# A helical minibinder against dihydroneopterin triphosphate 2'-epimerase

A phenylalanine in a loop stood out among the mostly charged and polar residues of this site on bacterial dihydroneopterin triphosphate 2'-epimerase. All structures and binding outcomes here were predicted by computation, and none was measured.

Target sequence: MNPATAVIRISNLRLRTFIGFNPDERTKQQDVVINVEIHHELRPAALHDDVSGALDYKAISKAIIRHVEQGRFLLLEKLTHDLIGICSRDPAVLQARVTVDKPHALRFADSVSITLEYQAQSARASHEVHHDNHPRPLSQAS

Starting binder, 83 residues: SEIREMLEELFGIIDEKQDKYDEVVDAMYAKIKAMKDEEKAARQERKLRRYQRQFQRLMRKLGRRERQLKRMLREEEAEEEEQ

Folding the sequences together gives this model.
Amino acid sequence: MNPATAVIRISNLRLRTFIGFNPDERTKQQDVVINVEIHHELRPAALHDDVSGALDYKAISKAIIRHVEQGRFLLLEKLTHDLIGICSRDPAVLQARVTVDKPHALRFADSVSITLEYQAQSARASHEVHHDNHPRPLSQAS
Amino acid sequence: SEIREMLEELFGIIDEKQDKYDEVVDAMYAKIKAMKDEEKAARQERKLRRYQRQFQRLMRKLGRRERQLKRMLREEEAEEEEQ
Repeated sequence: MNPATAVIRISNLRLRTFIGFNPDERTKQQDVVINVEIHHELRPAALHDDVSGALDYKAISKAIIRHVEQGRFLLLEKLTHDLIGICSRDPAVLQARVTVDKPHALRFADSVSITLEYQAQSARASHEVHHDNHPRPLSQAS
Repeated sequence: SEIREMLEELFGIIDEKQDKYDEVVDAMYAKIKAMKDEEKAARQERKLRRYQRQFQRLMRKLGRRERQLKRMLREEEAEEEEQ
């Protein structure tokens, strides 16, 4: 029997931050829209309605909000990478996908966005060089 | 051409609306963060989200108009090349 798994989604979390390297972007906040998908193990305690077994998605959400609102970012990649780190801290997390949108830049598109993915592996948290299709940046485990 | 002038005017409108939006939402966020009363803060947050949704709908409409004008400009250029 495979252990039970669940998916938590945070949809269209809209926040204000400094994002971009142009001078006007350095002095004026912009909207970013964040979408998170976390696949995680259901701990036995959670299956018995015990809060000690739950993935603390409220803590994850608060950490995301604090990091984004208190930060300043030149690159979407950096912001998205930081959020992947926040979403993947708990060992119960099997996969995380984070998309960060800048919803104003291109008139024909609703946004410009970066998506990063994290995947825990049973034996290792890494992937092989010749078949690396992961978006940049990868987990920076030494 | 008249279509190019309409596009330039539209870009000006888009920029003006974006600037006003940024000013308003930054002020609303600052107000919400300063509120200690959770119920009042929640009411202001709902107003902020409604304003953001209205702005997003406006920008989608302006984006559709931009696309329409660019299509018309391409058609105008094609007619000039044919003649």

The binder met the target's strands and loops with two helices. Helix 1 set aspartates against target R16, K28 and R107, while helix 2 touched target R14 and the loop phenylalanine, F108. Each trial mutated the best design so far and was compared with it.

## The polar face of helix 1

In trial 1, D26H ranked worse and was dropped. Binder D26 had formed a salt bridge with R16 on a target strand. The histidine could not be placed reliably, but being mostly neutral, it was probably a poor substitute for a carboxylate beside arginine.

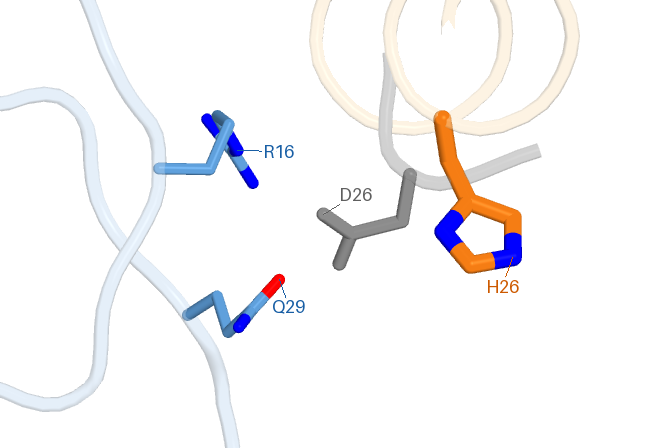
D26H beside target R16 and Q29, with the old side chain gray, the new one orange and target residues blue. In every panel, a dashed line is a polar contact in that particular model; some don't hold up in repeat predictions, and the text doesn't count them.

Trial 2, D22G, came out behind in the prediction. Binder D22 had made salt bridges with target R16 and K28, which glycine cannot do. Their loss was a plausible cause, although the variant's modelled position was uncertain.

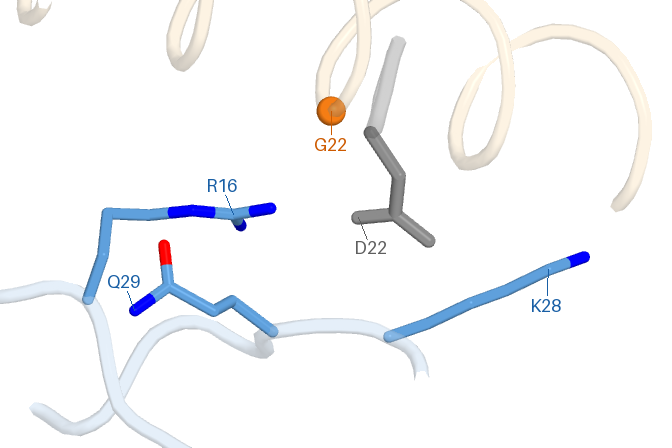
D22G with target R16, K28 and Q29.

Q18N, in trial 3, gave a poorer predicted binder. Binder Q18 had only grazed target H104, and the shorter asparagine had no dependable placement, so the contacts did not explain the result.

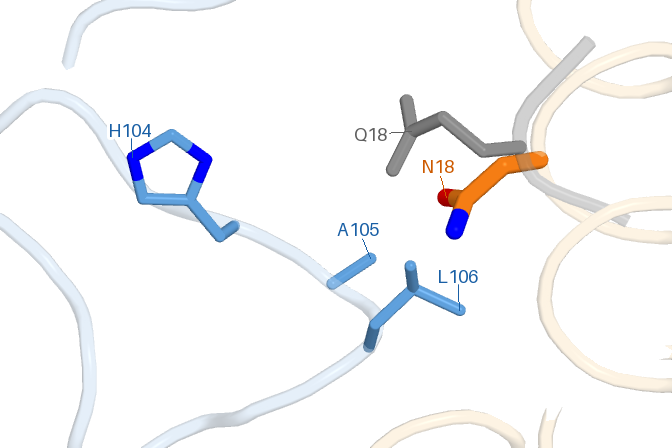
Q18N near target H104, A105 and L106.

## Helix 2 along the target's H104–D110 loop

In trial 4, K70A ranked far better and was carried forward. Both the lysine and the alanine rested against target F108. Elsewhere, binder F11 gained contact with target F108, binder Q56 met target R14, and binder R67 formed a salt bridge with target D110. A methyl group may have suited the aromatic ring better than a long, charged chain, letting both helices settle against the target.

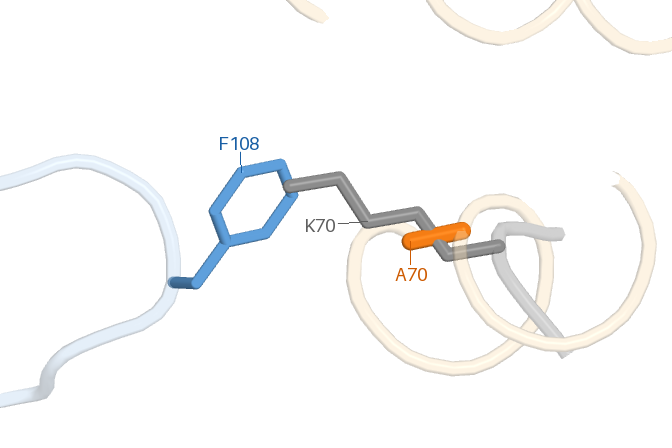
K70A beside target F108.

Trial 5 introduced M59L, which ranked worse and was set aside. Both binder side chains lay against target H104, leaving no clear explanation in the contacts. Flexible methionine may have followed the ring more closely than branched leucine.

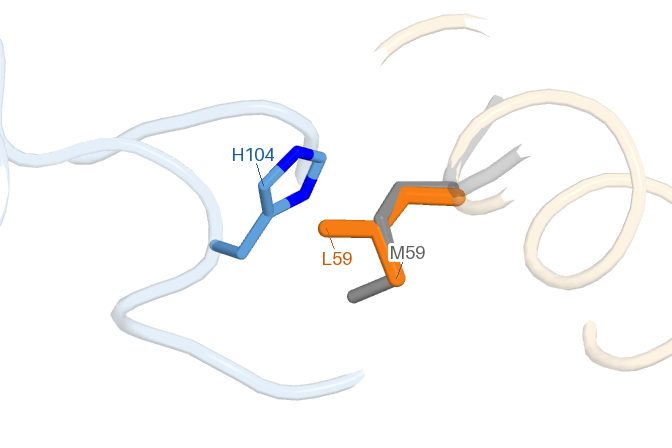
M59L next to target H104.

With Q56D, trial 6 came out ahead in the prediction and became the best design so far. Binder Q56 had touched and hydrogen-bonded to target R14. The aspartate made a salt bridge with that arginine and a hydrogen bond to target H104, suggesting that a negative charge suited the space between strand and loop. Binder Y29 also gained a hydrogen bond to the target's R14 backbone, binder F55 met target H104, and binder E66 formed a salt bridge with target R107.

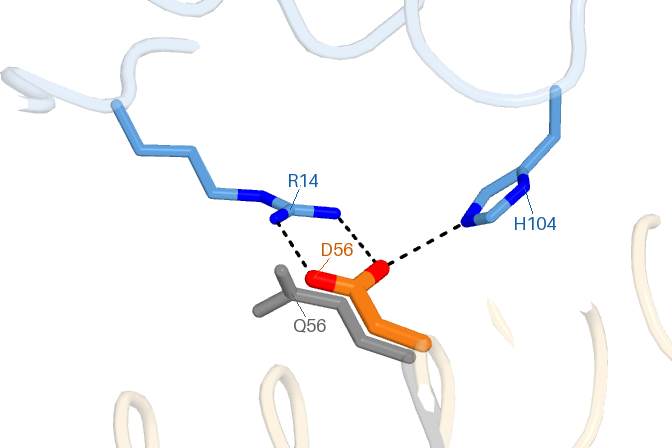
Q56D with target R14 and H104.

G63K, in trial 7, made a better predicted binder and was kept alongside K70A and Q56D. The glycine had made no lasting contact, whereas the lysine lay along target H104 and hydrogen-bonded to the backbone of target L106. Binder E66 traded its salt bridge with target R107 for packing, and binder E66 and R67 gained hydrogen bonds to the target's F108 backbone. Lysine's reach probably helped engage the loop, and replacing glycine may also have steadied the helix.

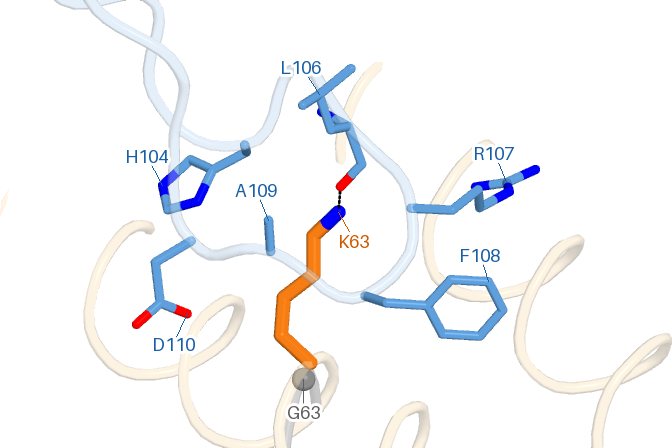
G63K with target H104, L106, R107, F108, A109 and D110.

In trial 8, F55L fell behind in the prediction. Binder F55 had leaned on target H104, which leucine hardly reached. A new contact between binder K63 and target A109 apparently did not make up for losing the broad aromatic surface.

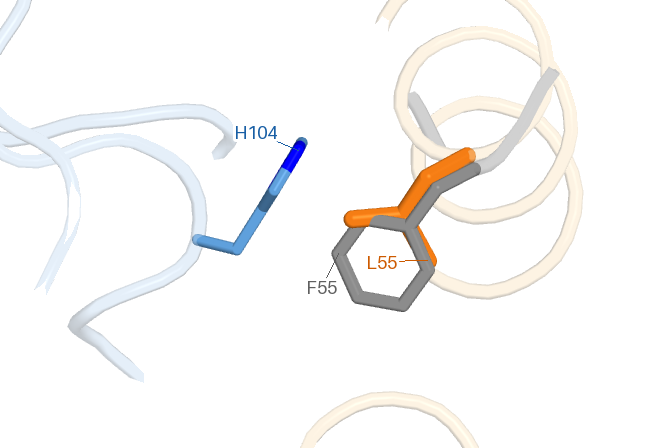
F55L beside target H104.

Trial 9, E66S, ranked about the same and was not adopted. Binder E66 had touched target R107 and F108 and hydrogen-bonded to the latter's backbone. Serine retained only the packing against target F108, while binder K63 gained a hydrogen bond to the target's H104 backbone. Either that bond compensated, or the glutamate's extra contacts had added little.

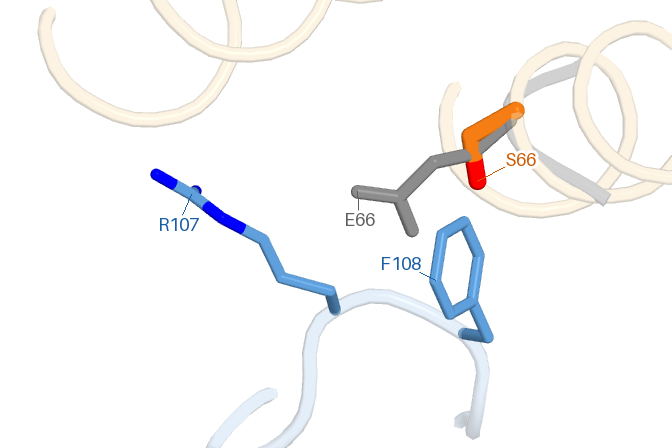
E66S near target R107 and F108.

## Helix 1 across the strands and loop

Y21L, in trial 10, ranked far worse. Binder Y21 had hydrogen-bonded to target R14 and D31 while resting against the aspartate. Leucine, shorter and without a hydroxyl, only brushed target D31, so the loss of both reach and hydrogen bonding was a likely cause.

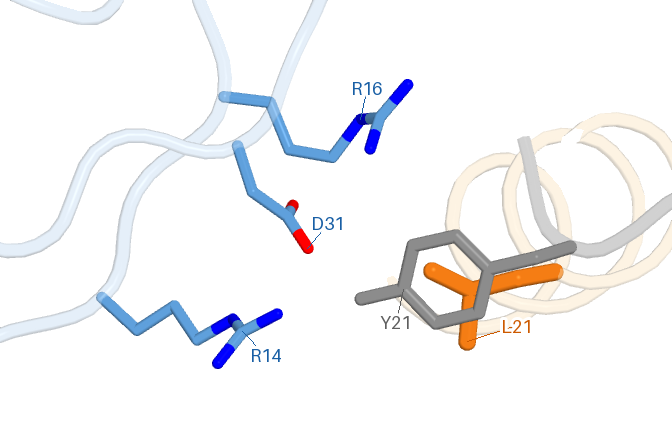
Y21L with target R14, R16 and D31.

Trial 11 applied D22G to the best design so far, and the ranking hardly moved, so the aspartate stayed. Binder D22 now paired only with target R16. Glycine scarcely met that arginine, but binder Q18 gained a hydrogen bond to the target's H104 backbone. This bond, or having no bridge to target K28 left to lose, might explain the difference from trial 2.

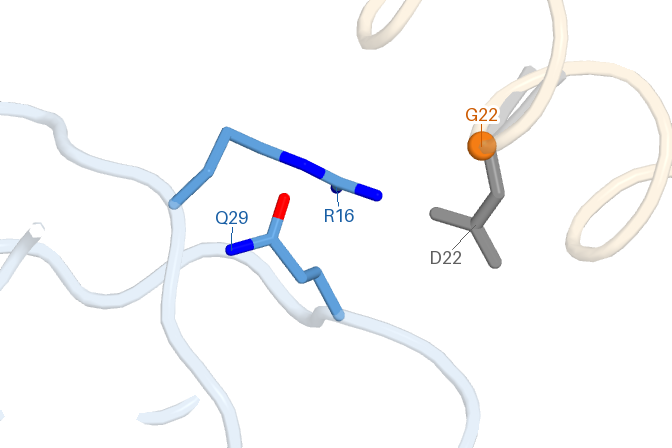
D22G beside target R16 and Q29.

In trial 12, Y21E produced a far poorer predicted binder. In place of tyrosine's hydrogen bonds, glutamate put a negative charge close to target D31, and binder Y29 lost its bond to the target's R14 backbone. Repulsion probably contributed, but neutral leucine had also ranked far worse, pointing to the missing tyrosine as the shared problem.

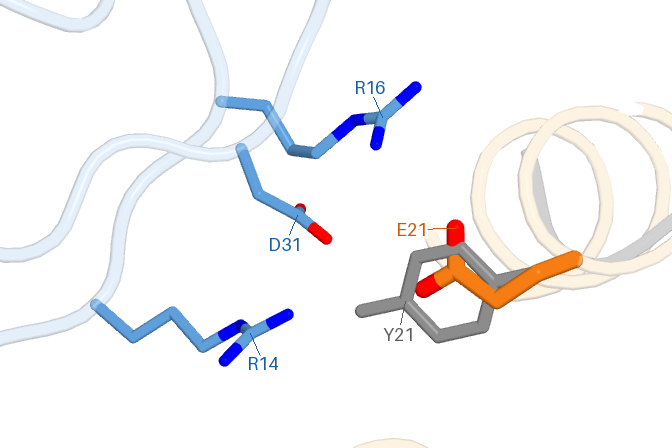
Y21E near target R14, R16 and D31.

F11Q left the prediction roughly level in trial 13 and was not kept. Binder F11 had lain against target R107 and F108, and glutamine held on to the arginine alone. The contact between the aromatic rings therefore seemed dispensable.

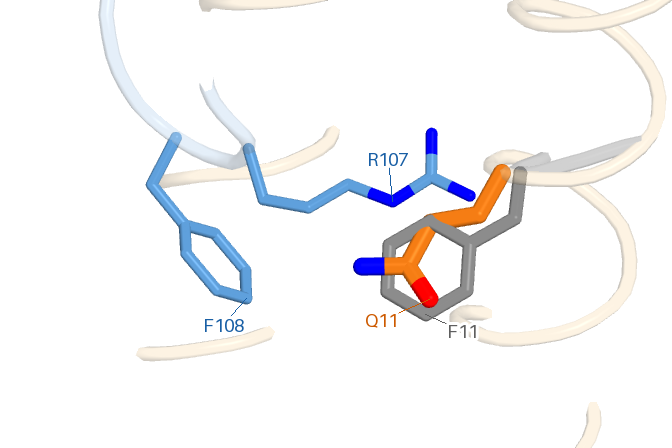
F11Q with target R107 and F108.

Trial 14, D26W, came out far behind in the prediction. The salt bridge to target R16 disappeared, and the bulky tryptophan found no stable contact in its place. Together with D26H, this suggested that the position needed its negative charge.

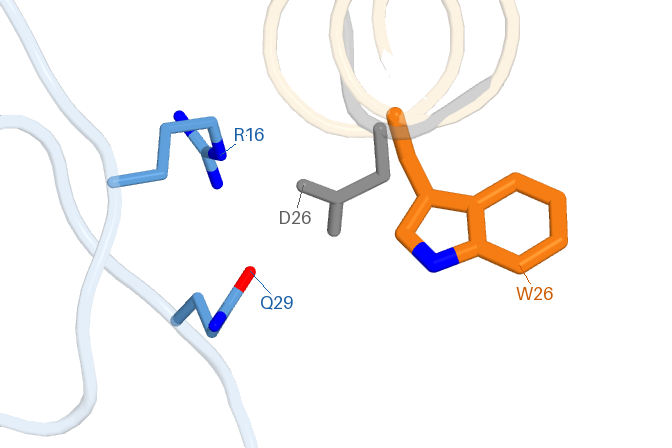
D26W beside target R16 and Q29.

## The N-terminal part of helix 2

In trial 15, E45R ranked about level, and the glutamate was retained. Neither side chain made sustained contact with the target, which probably explained why reversing the charge mattered so little.

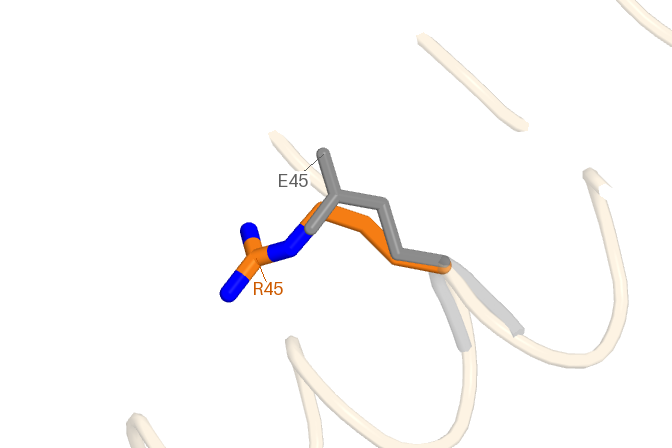
E45R, with no target residue near enough to be drawn.

F55R, in trial 16, ranked worse. Like the phenylalanine, arginine lay against target H104, but it also brought a positive charge near target R14. Repulsion may have added to the cost of removing the aromatic ring, a loss shared with F55L.

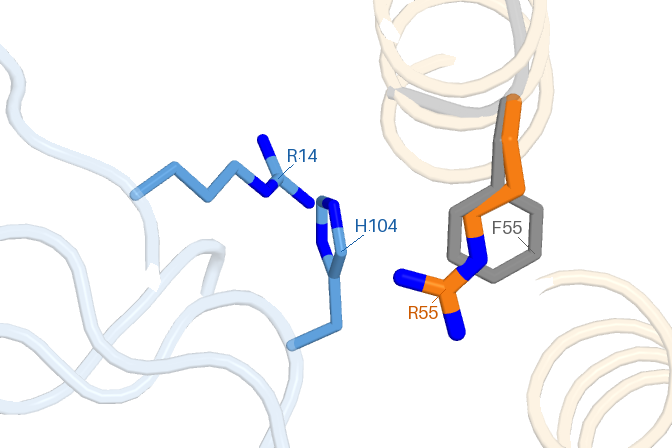
F55R with target R14 and H104.

## The whole interface

The best design overall came from trial 7 and carried Q56D+G63K+K70A. It ranked far better than the start, and its interface was predicted with confidence.

Final sequence: SEIREMLEELFGIIDEKQDKYDEVVDAMYAKIKAMKDEEKAARQERKLRRYQRQFDRLMRKLKRRERQLARMLREEEAEEEEQ

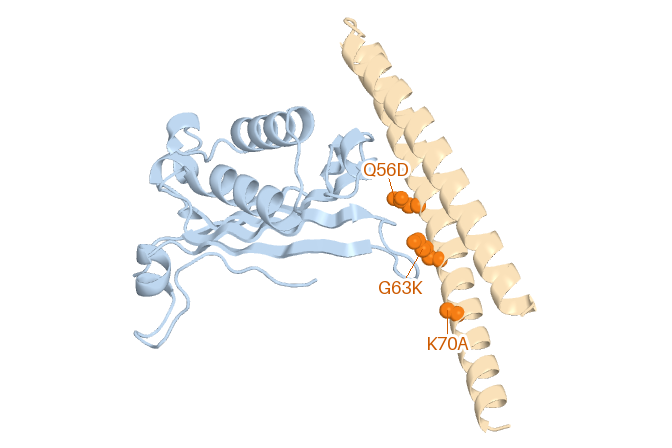
The final complex, with the target pale blue, the binder pale orange and the side chains that differ from the start as orange spheres.

Against the target's strands, the predictions favored matched polar groups: a tyrosine at binder position 21 to hydrogen-bond with target R14 and D31, an aspartate at 26 for target R16, and an aspartate at 56 linking target R14 and H104. Along the loop, they favored binder F55 and M59 against target H104, a lysine at 63 reaching the loop backbone, and a small alanine at 70 beside target F108. Binder positions 11, 45 and 66 tolerated the one substitution tried at each, while position 22 accepted glycine only in the improved design.

The predictions weighed most heavily against replacing binder Y21 or putting tryptophan in place of binder D26. They also disfavored histidine at binder position 26, asparagine at 18, leucine at 55 or 59, lysine at 70, and like charges next to target D31 or R14.